# Shaping a minibinder for a fatty acid kinase subunit A-like domain

The target's only tryptophan sits on a helix in the binding site, which also spans several strands and loops. This target is a fatty acid kinase subunit A-like C-terminal domain-containing protein from Chloroflexota, possibly just one domain of it. The binder is a 63-residue minibinder with two helices. All structures and binding changes here are computed, not measured.

Target: MLSFNPEAPWQENIQSMTNSLSNVTSIEVAAAVRSTKIGKVEVQKGQYIGILEGELVIADNNPEQALLLTLGLTNINTDSIVSIYYGNHKTPVDAQSVASKLEKEFPDIQIDVIDGGQPHFQYLASIE

Starting binder, the first running best: SRIIEFLRQLLEMLMELLEKLIDDLSDDDDDDDDDDDFFKEYFKVAKLISLLIVLMARIKRNN

Predicted complex (target, then binder):
Amino acid sequence: MLSFNPEAPWQENIQSMTNSLSNVTSIEVAAAVRSTKIGKVEVQKGQYIGILEGELVIADNNPEQALLLTLGLTNINTDSIVSIYYGNHKTPVDAQSVASKLEKEFPDIQIDVIDGGQPHFQYLASIE
Amino acid sequence: SRIIEFLRQLLEMLMELLEKLIDDLSDDDDDDDDDDDFFKEYFKVAKLISLLIVLMARIKRNN
Repeated sequence: MLSFNPEAPWQENIQSMTNSLSNVTSIEVAAAVRSTKIGKVEVQKGQYIGILEGELVIADNNPEQALLLTLGLTNINTDSIVSIYYGNHKTPVDAQSVASKLEKEFPDIQIDVIDGGQPHFQYLASIE
Repeated sequence: SRIIEFLRQLLEMLMELLEKLIDDLSDDDDDDDDDDDFFKEYFKVAKLISLLIVLMARIKRNN
């Protein structure tokens, strides 16, 4: 059964959401909003950052490459299920280029390419 | 459905928070460059948005 209760405070519902998705690895790709250095990653404004489980791990000039490099830092294998959500400024062809490269490395991997329509993030991805 | 509408409202709230964090990060006109707390919140909100979108997609798939 779903664990969400609209009558509860939103913080409690955030926690329930997080608990029910504890087996999902999350990835986000967005344009860098400013130049900075976070941990060992140097970021220039105009680059795209890859965020893995809440940590900035990748900066790259190309958003599809940022997604692919970030995926490469996970324990992905042929039994994984990968979902790629492309944002409102991307096309399904852009997202499919990433999926095709993953399929070359992991034949028979399940990859869903989904119109996420989200603003700001070129890509969101989930691995389970 | 009531659950989908709740999740949409939560997503809207998270997107508004994200926009405020982006505005704060984009305004870099001082020399005090320890932005770790702002980026920490930005990354946390990004992950919550990502998980919420995954959850909404799962619920829609089951309908």

Each candidate is made from the running best and compared with it. Replacements always refer to binder residues.

## Leu48Asn

Is Leu48Asn worth synthesizing for tighter binding?

Prediction: Probably not; binding looks unchanged. Leu48, on the second helix, rests against target Ile14, while asparagine finds no lasting partner. That hydrophobic contact appears dispensable. The starting design stays.

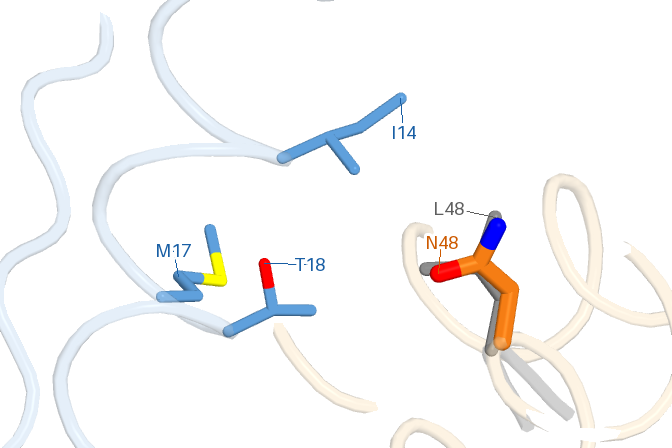
Leu48Asn near target Ile14, Met17 and Thr18, with the old side chain gray, the new one orange and target residues blue. Each close-up shows one of several predicted models, with close polar atoms joined by dashes; the discussion ignores those that don't recur across predictions.

## Lys47Gly and Leu48Phe

Do Lys47Gly and Leu48Phe together weaken or strengthen binding?

Prediction: They weaken it greatly. Second-helix Lys47 forms a salt bridge with target Glu53, whereas glycine merely grazes target Glu28. Phe48 keeps the Ile14 contact. Losing the charge pair and putting flexible glycine in a helix are plausible causes, though this candidate cannot separate the replacements.

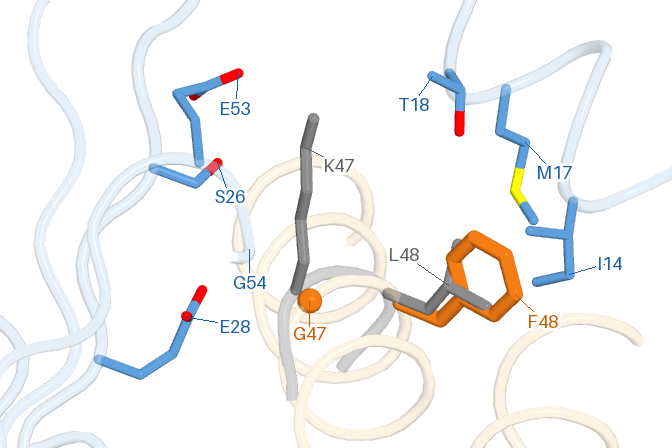
Lys47Gly and Leu48Phe with target Ile14, Glu28 and Glu53.

## Leu48Phe and Leu51Ser

Does combining Leu48Phe with Leu51Ser reduce affinity?

Prediction: Yes, affinity seems to decrease. Phe48 again meets target Ile14. One helical turn along, Leu51 covers target Leu21 and Val24, but the small, polar serine touches Thr18 instead. Uncovering that hydrophobic patch may be the cost.

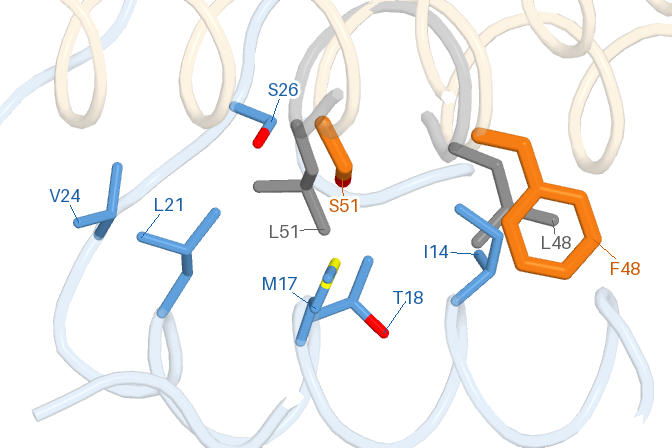
Leu48Phe and Leu51Ser with target Ile14, Thr18, Leu21 and Val24.

## Ala46Val

Plainly, does Ala46Val help or harm binding?

Prediction: It harms. Both residues touch target Glu28 and Phe121 from the second helix, but the variant loses the contact between binder Leu51 and target Val24. The branched valine may crowd a space suited to alanine.

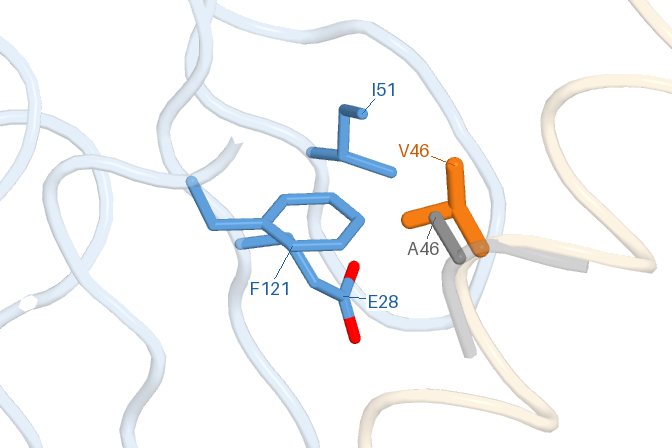
Ala46Val with target Glu28, Ile51 and Phe121.

## Leu52Ile

What does Leu52Ile do to the interaction?

Prediction: Nothing notable; it holds. Second-helix Leu52 lies against target Met17, while isoleucine makes no consistent contact. Binder Leu55 also touches Met17, which may cushion the loss. The replacement is not kept.

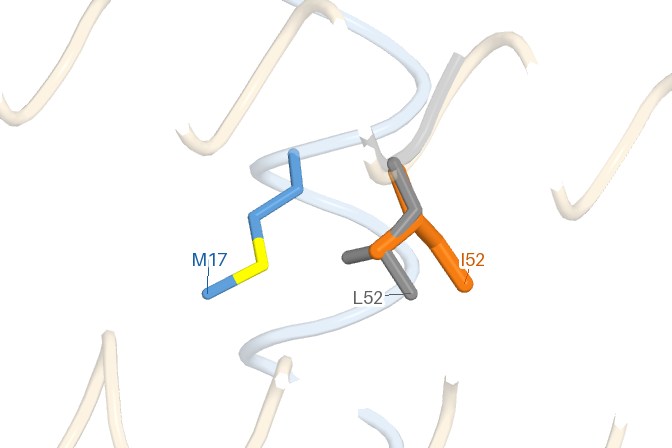
Leu52Ile beside target Met17.

## Leu25Trp and Asp28Trp

Is Leu25Trp with Asp28Trp worth synthesizing for tighter binding?

Prediction: No, it probably binds worse. On the first helix, Trp25 keeps leucine's contact with target Val33 and adds Arg34. Loop position 28 only brushes Arg34 either way. Binder Phe39 loses Arg34, so the added bulk may displace existing packing.

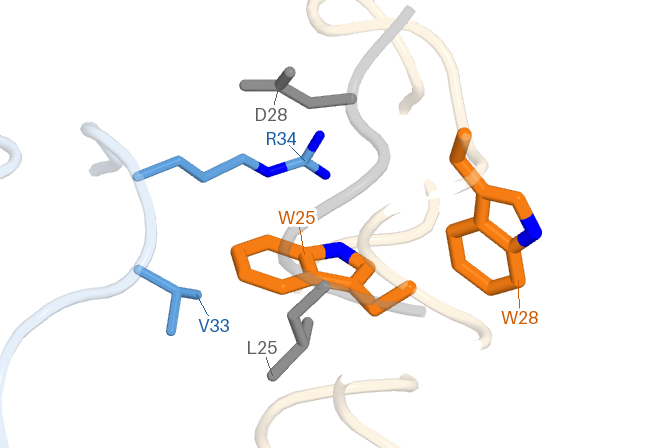
Leu25Trp and Asp28Trp near target Val33 and Arg34.

## Val54Arg

Does Val54Arg weaken or strengthen binding?

Prediction: It weakens it. Arginine retains second-helix Val54's contact with target Tyr85, reaches Ser126 and hydrogen-bonds to Ser26. However, binder Ala46, Lys47 and Leu51 each lose some packing, suggesting that the long, charged side chain unsettles the helix's fit.

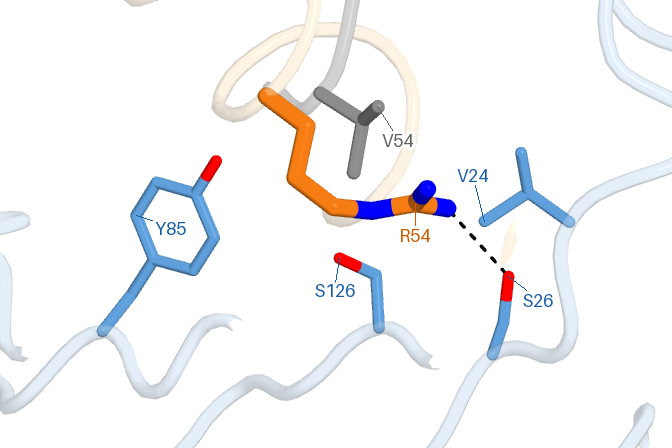
Val54Arg with target Ser26, Tyr85 and Ser126.

## Phe39His and Tyr42Pro

Do Phe39His and Tyr42Pro together reduce affinity?

Prediction: Yes, affinity seems to fall sharply. On the second helix, Phe39 contacts target Arg34, Thr36 and Ile38, while Tyr42 leans on and hydrogen-bonds to His120. The variant cannot be placed reliably, so its contacts are unknown. Proline disrupts helices and histidine is more polar than phenylalanine; either could contribute.

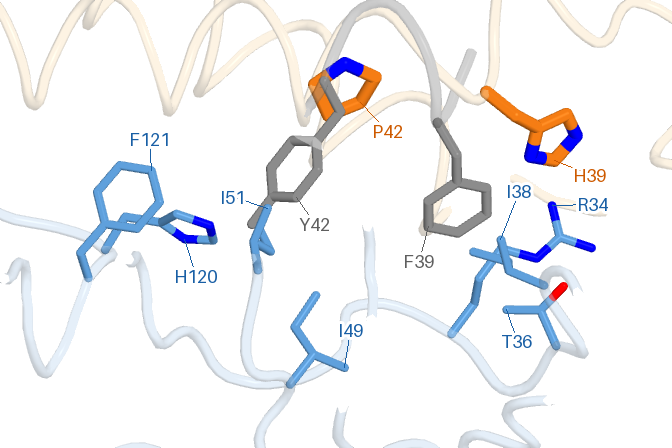
Phe39His and Tyr42Pro laid onto the earlier design's pose, near target Arg34, Thr36, Ile38 and His120.

## Ser50Thr

Does Ser50Thr help or harm binding?

Prediction: It helps. Second-helix Ser50 touches and hydrogen-bonds to target Glu28. Threonine preserves both interactions and also meets Ser26. Its extra methyl group probably fills space against the target's strand while the hydroxyl keeps its partner. This candidate becomes the running best.

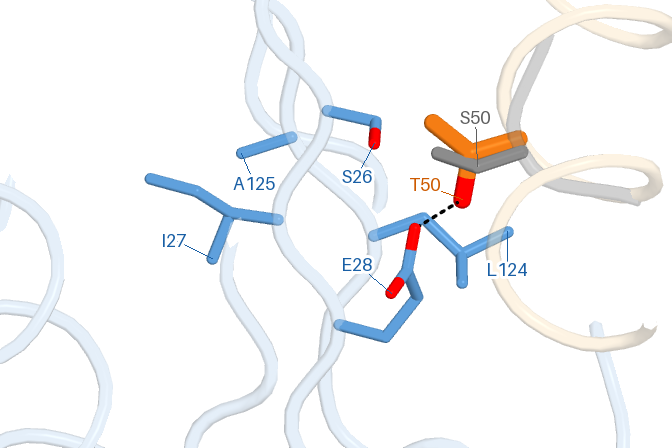
Ser50Thr with target Ser26, Ile27 and Glu28.

## Asp33Asn

What does Asp33Asn do to the interaction?

Prediction: Little; the interaction holds. Neither residue at this loop position engages the target steadily, so removing the charge apparently matters little. The running best stays.

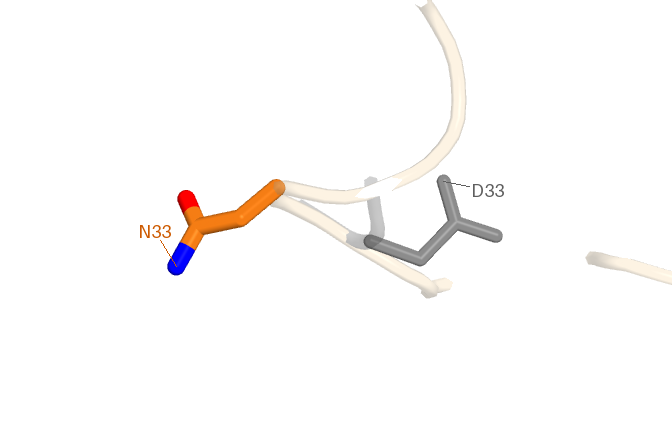
Asp33Asn, with the old binder laid onto the new pose and no target residue close enough to draw.

## Leu7His and Leu10His

Is Leu7His with Leu10His worth synthesizing for tighter binding?

Prediction: No, binding is probably weaker. These first-helix leucines touch target Phe4 and Ile14, respectively. His7 shifts to Met17, while His10 meets Trp10, Asn13, Ile14 and Met17. Despite the wider contact, polar rings may suit this largely hydrophobic surface poorly.

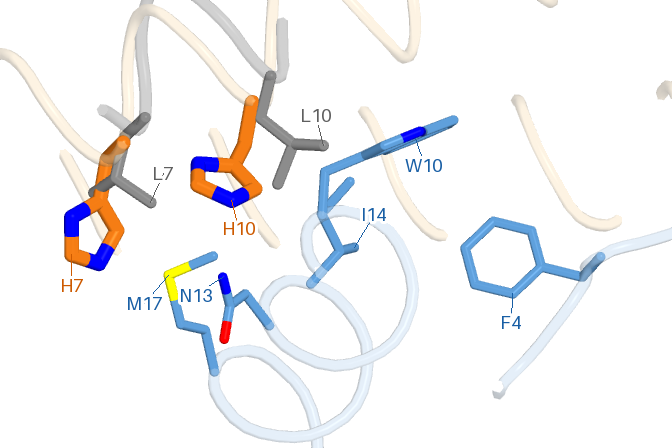
Leu7His and Leu10His with target Phe4, Trp10, Asn13, Ile14 and Met17.

## Leu18Val

Does Leu18Val weaken or strengthen binding?

Prediction: Neither; it is steady. The shorter valine still reaches target His120 and Phe121 from the first helix, so either hydrophobic residue seems adequate. Leucine stays.

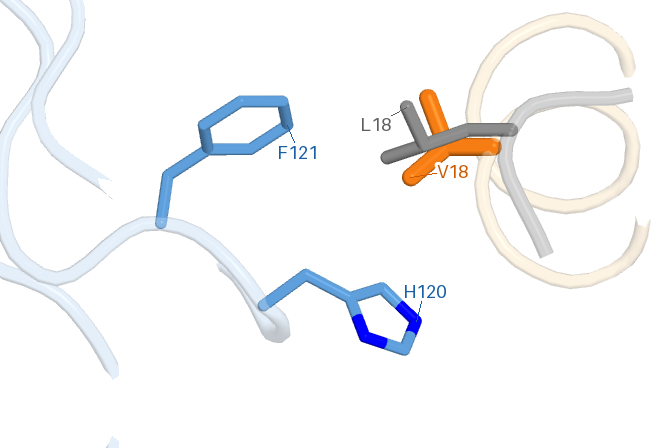
Leu18Val against target His120 and Phe121.

## Phe43Tyr

Does Phe43Tyr reduce affinity?

Prediction: Yes, affinity seems to decrease. Both rings sit against target Ile38, Ile51, Gly54 and Leu56 from the second helix, though binder Phe39 loses Val33. Tyrosine's hydroxyl gains no hydrogen bond and may be costly to bury in this hydrophobic pocket.

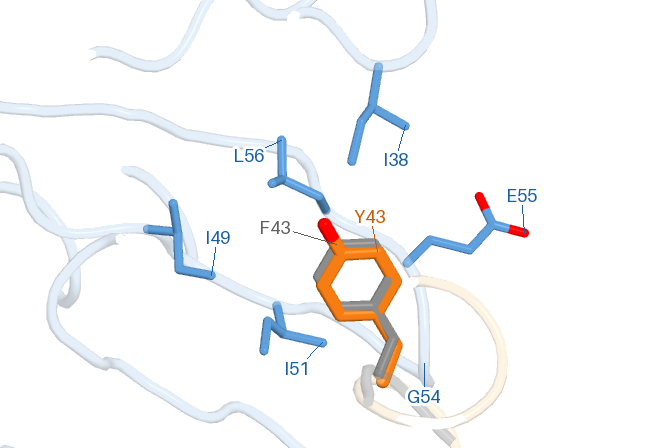
Phe43Tyr among target Ile38, Ile51, Gly54 and Leu56.

## Leu48Phe

Does Leu48Phe alone help or harm binding?

Prediction: Neither, really. In the running best, Leu48 only skims target Met17 and Thr18; phenylalanine settles against Ile14 and Thr18 without benefit and is not kept. This points to Lys47Gly and Leu51Ser as the likely causes of the earlier paired losses, although those candidates lacked Thr50.

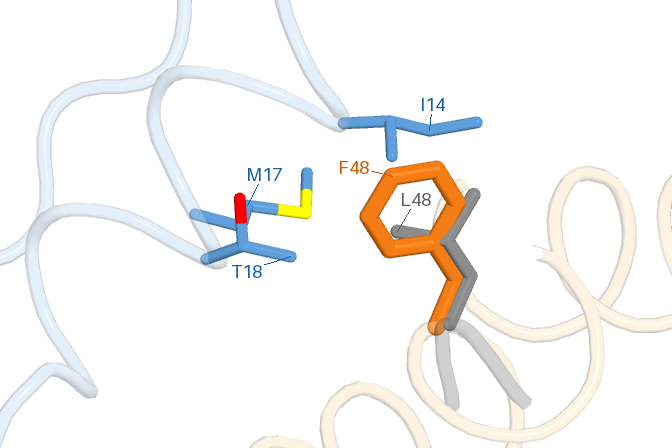
Leu48Phe near target Ile14, Met17 and Thr18.

## Leu10Gly

What does Leu10Gly do to the interaction?

Prediction: Nothing notable. Glycine gives up target Ile14 and scarcely reaches Trp10, but neighbouring binder Leu7 and Leu14 gain Met17 and Trp10, perhaps compensating. The histidine pair's setback therefore probably involves more than losing Leu10. The running best stays.

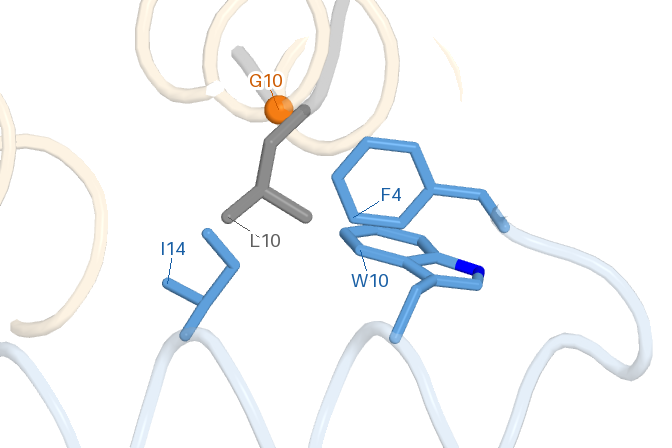
Leu10Gly near target Phe4, Trp10 and Ile14.

## Met15Phe and Asp35Ile

Is Met15Phe with Asp35Ile worth synthesizing for tighter binding?

Prediction: Yes, likely worth it. First-helix Met15 touches target Pro119, and phenylalanine extends this to Phe121. On the second helix, Ile35 trades aspartate's salt bridge with target Arg34 for packing against it. Broader hydrophobic contact may explain the gain, but neither replacement is tested alone. Both enter the running best.

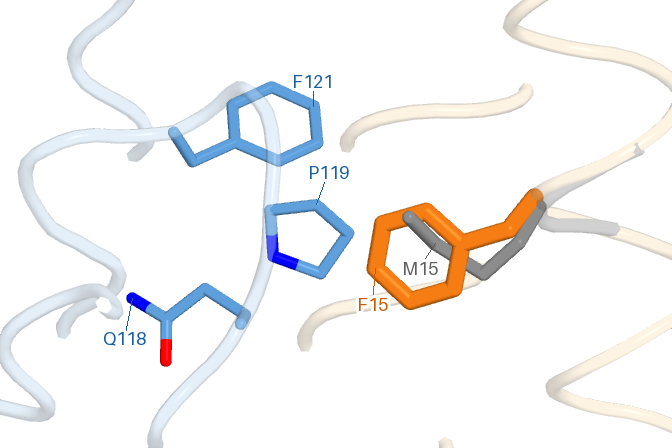
Met15Phe with target Gln118, Pro119 and Phe121.

## Leu48Glu

Does Leu48Glu weaken or strengthen binding?

Prediction: Neither; it stays about level. Glutamate touches target Ile14, as leucine does in the running best. With asparagine and phenylalanine also tolerated, position 48 seems to contribute little. Leucine stays.

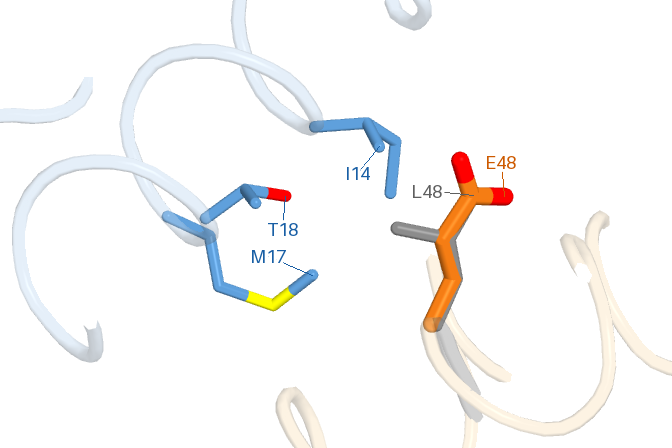
Leu48Glu near target Ile14, Met17 and Thr18.

## What does this target want from a binder?

The overall best carries Met15Phe, Asp35Ile and Ser50Thr. It has a confidently modelled interface and is predicted to bind far better than the starting design.

Final binder: SRIIEFLRQLLEMLFELLEKLIDDLSDDDDDDDDIDDFFKEYFKVAKLITLLIVLMARIKRNN

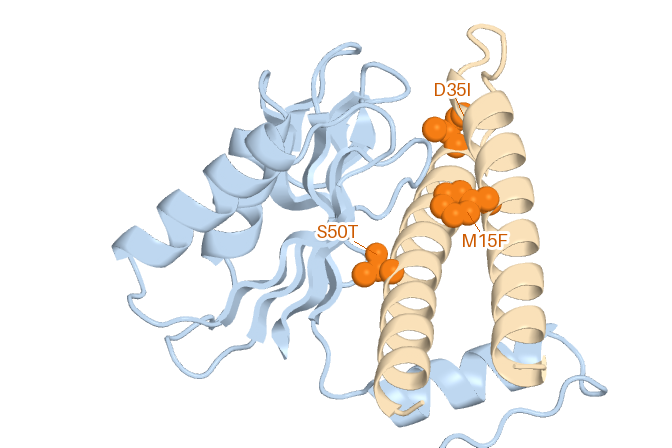
The final complex, with the target pale blue, the binder pale orange and side chains that differ from the start as orange spheres.

The predictions favor a closely fitted second helix. It needs a nonpolar ring at binder position 43 for the pocket around target Ile38, Ile51 and Leu56, a small alanine at 46, and threonine at 50 to hydrogen-bond with target Glu28 while touching Ser26. Valine is preferred to arginine at 54. Paired replacements suggest retaining aromatic Phe39 and Tyr42, a positive Lys47 opposite target Glu53, and hydrophobic Leu51 over target Leu21 and Val24. Phe15 by target Pro119 and Phe121, and Ile35 by target Arg34, are favored as a pair.

Binder positions 10, 18, 33, 48 and 52 tolerate the single replacements tried. The predictions argue against a hydroxyl on ring 43, extra bulk at 46, paired tryptophans at 25 and 28, paired histidines at 7 and 10, and probably glycine or proline in the middle of the second helix. Extra contacts alone do not ensure better predicted binding; the favored changes add packing while preserving the central fit.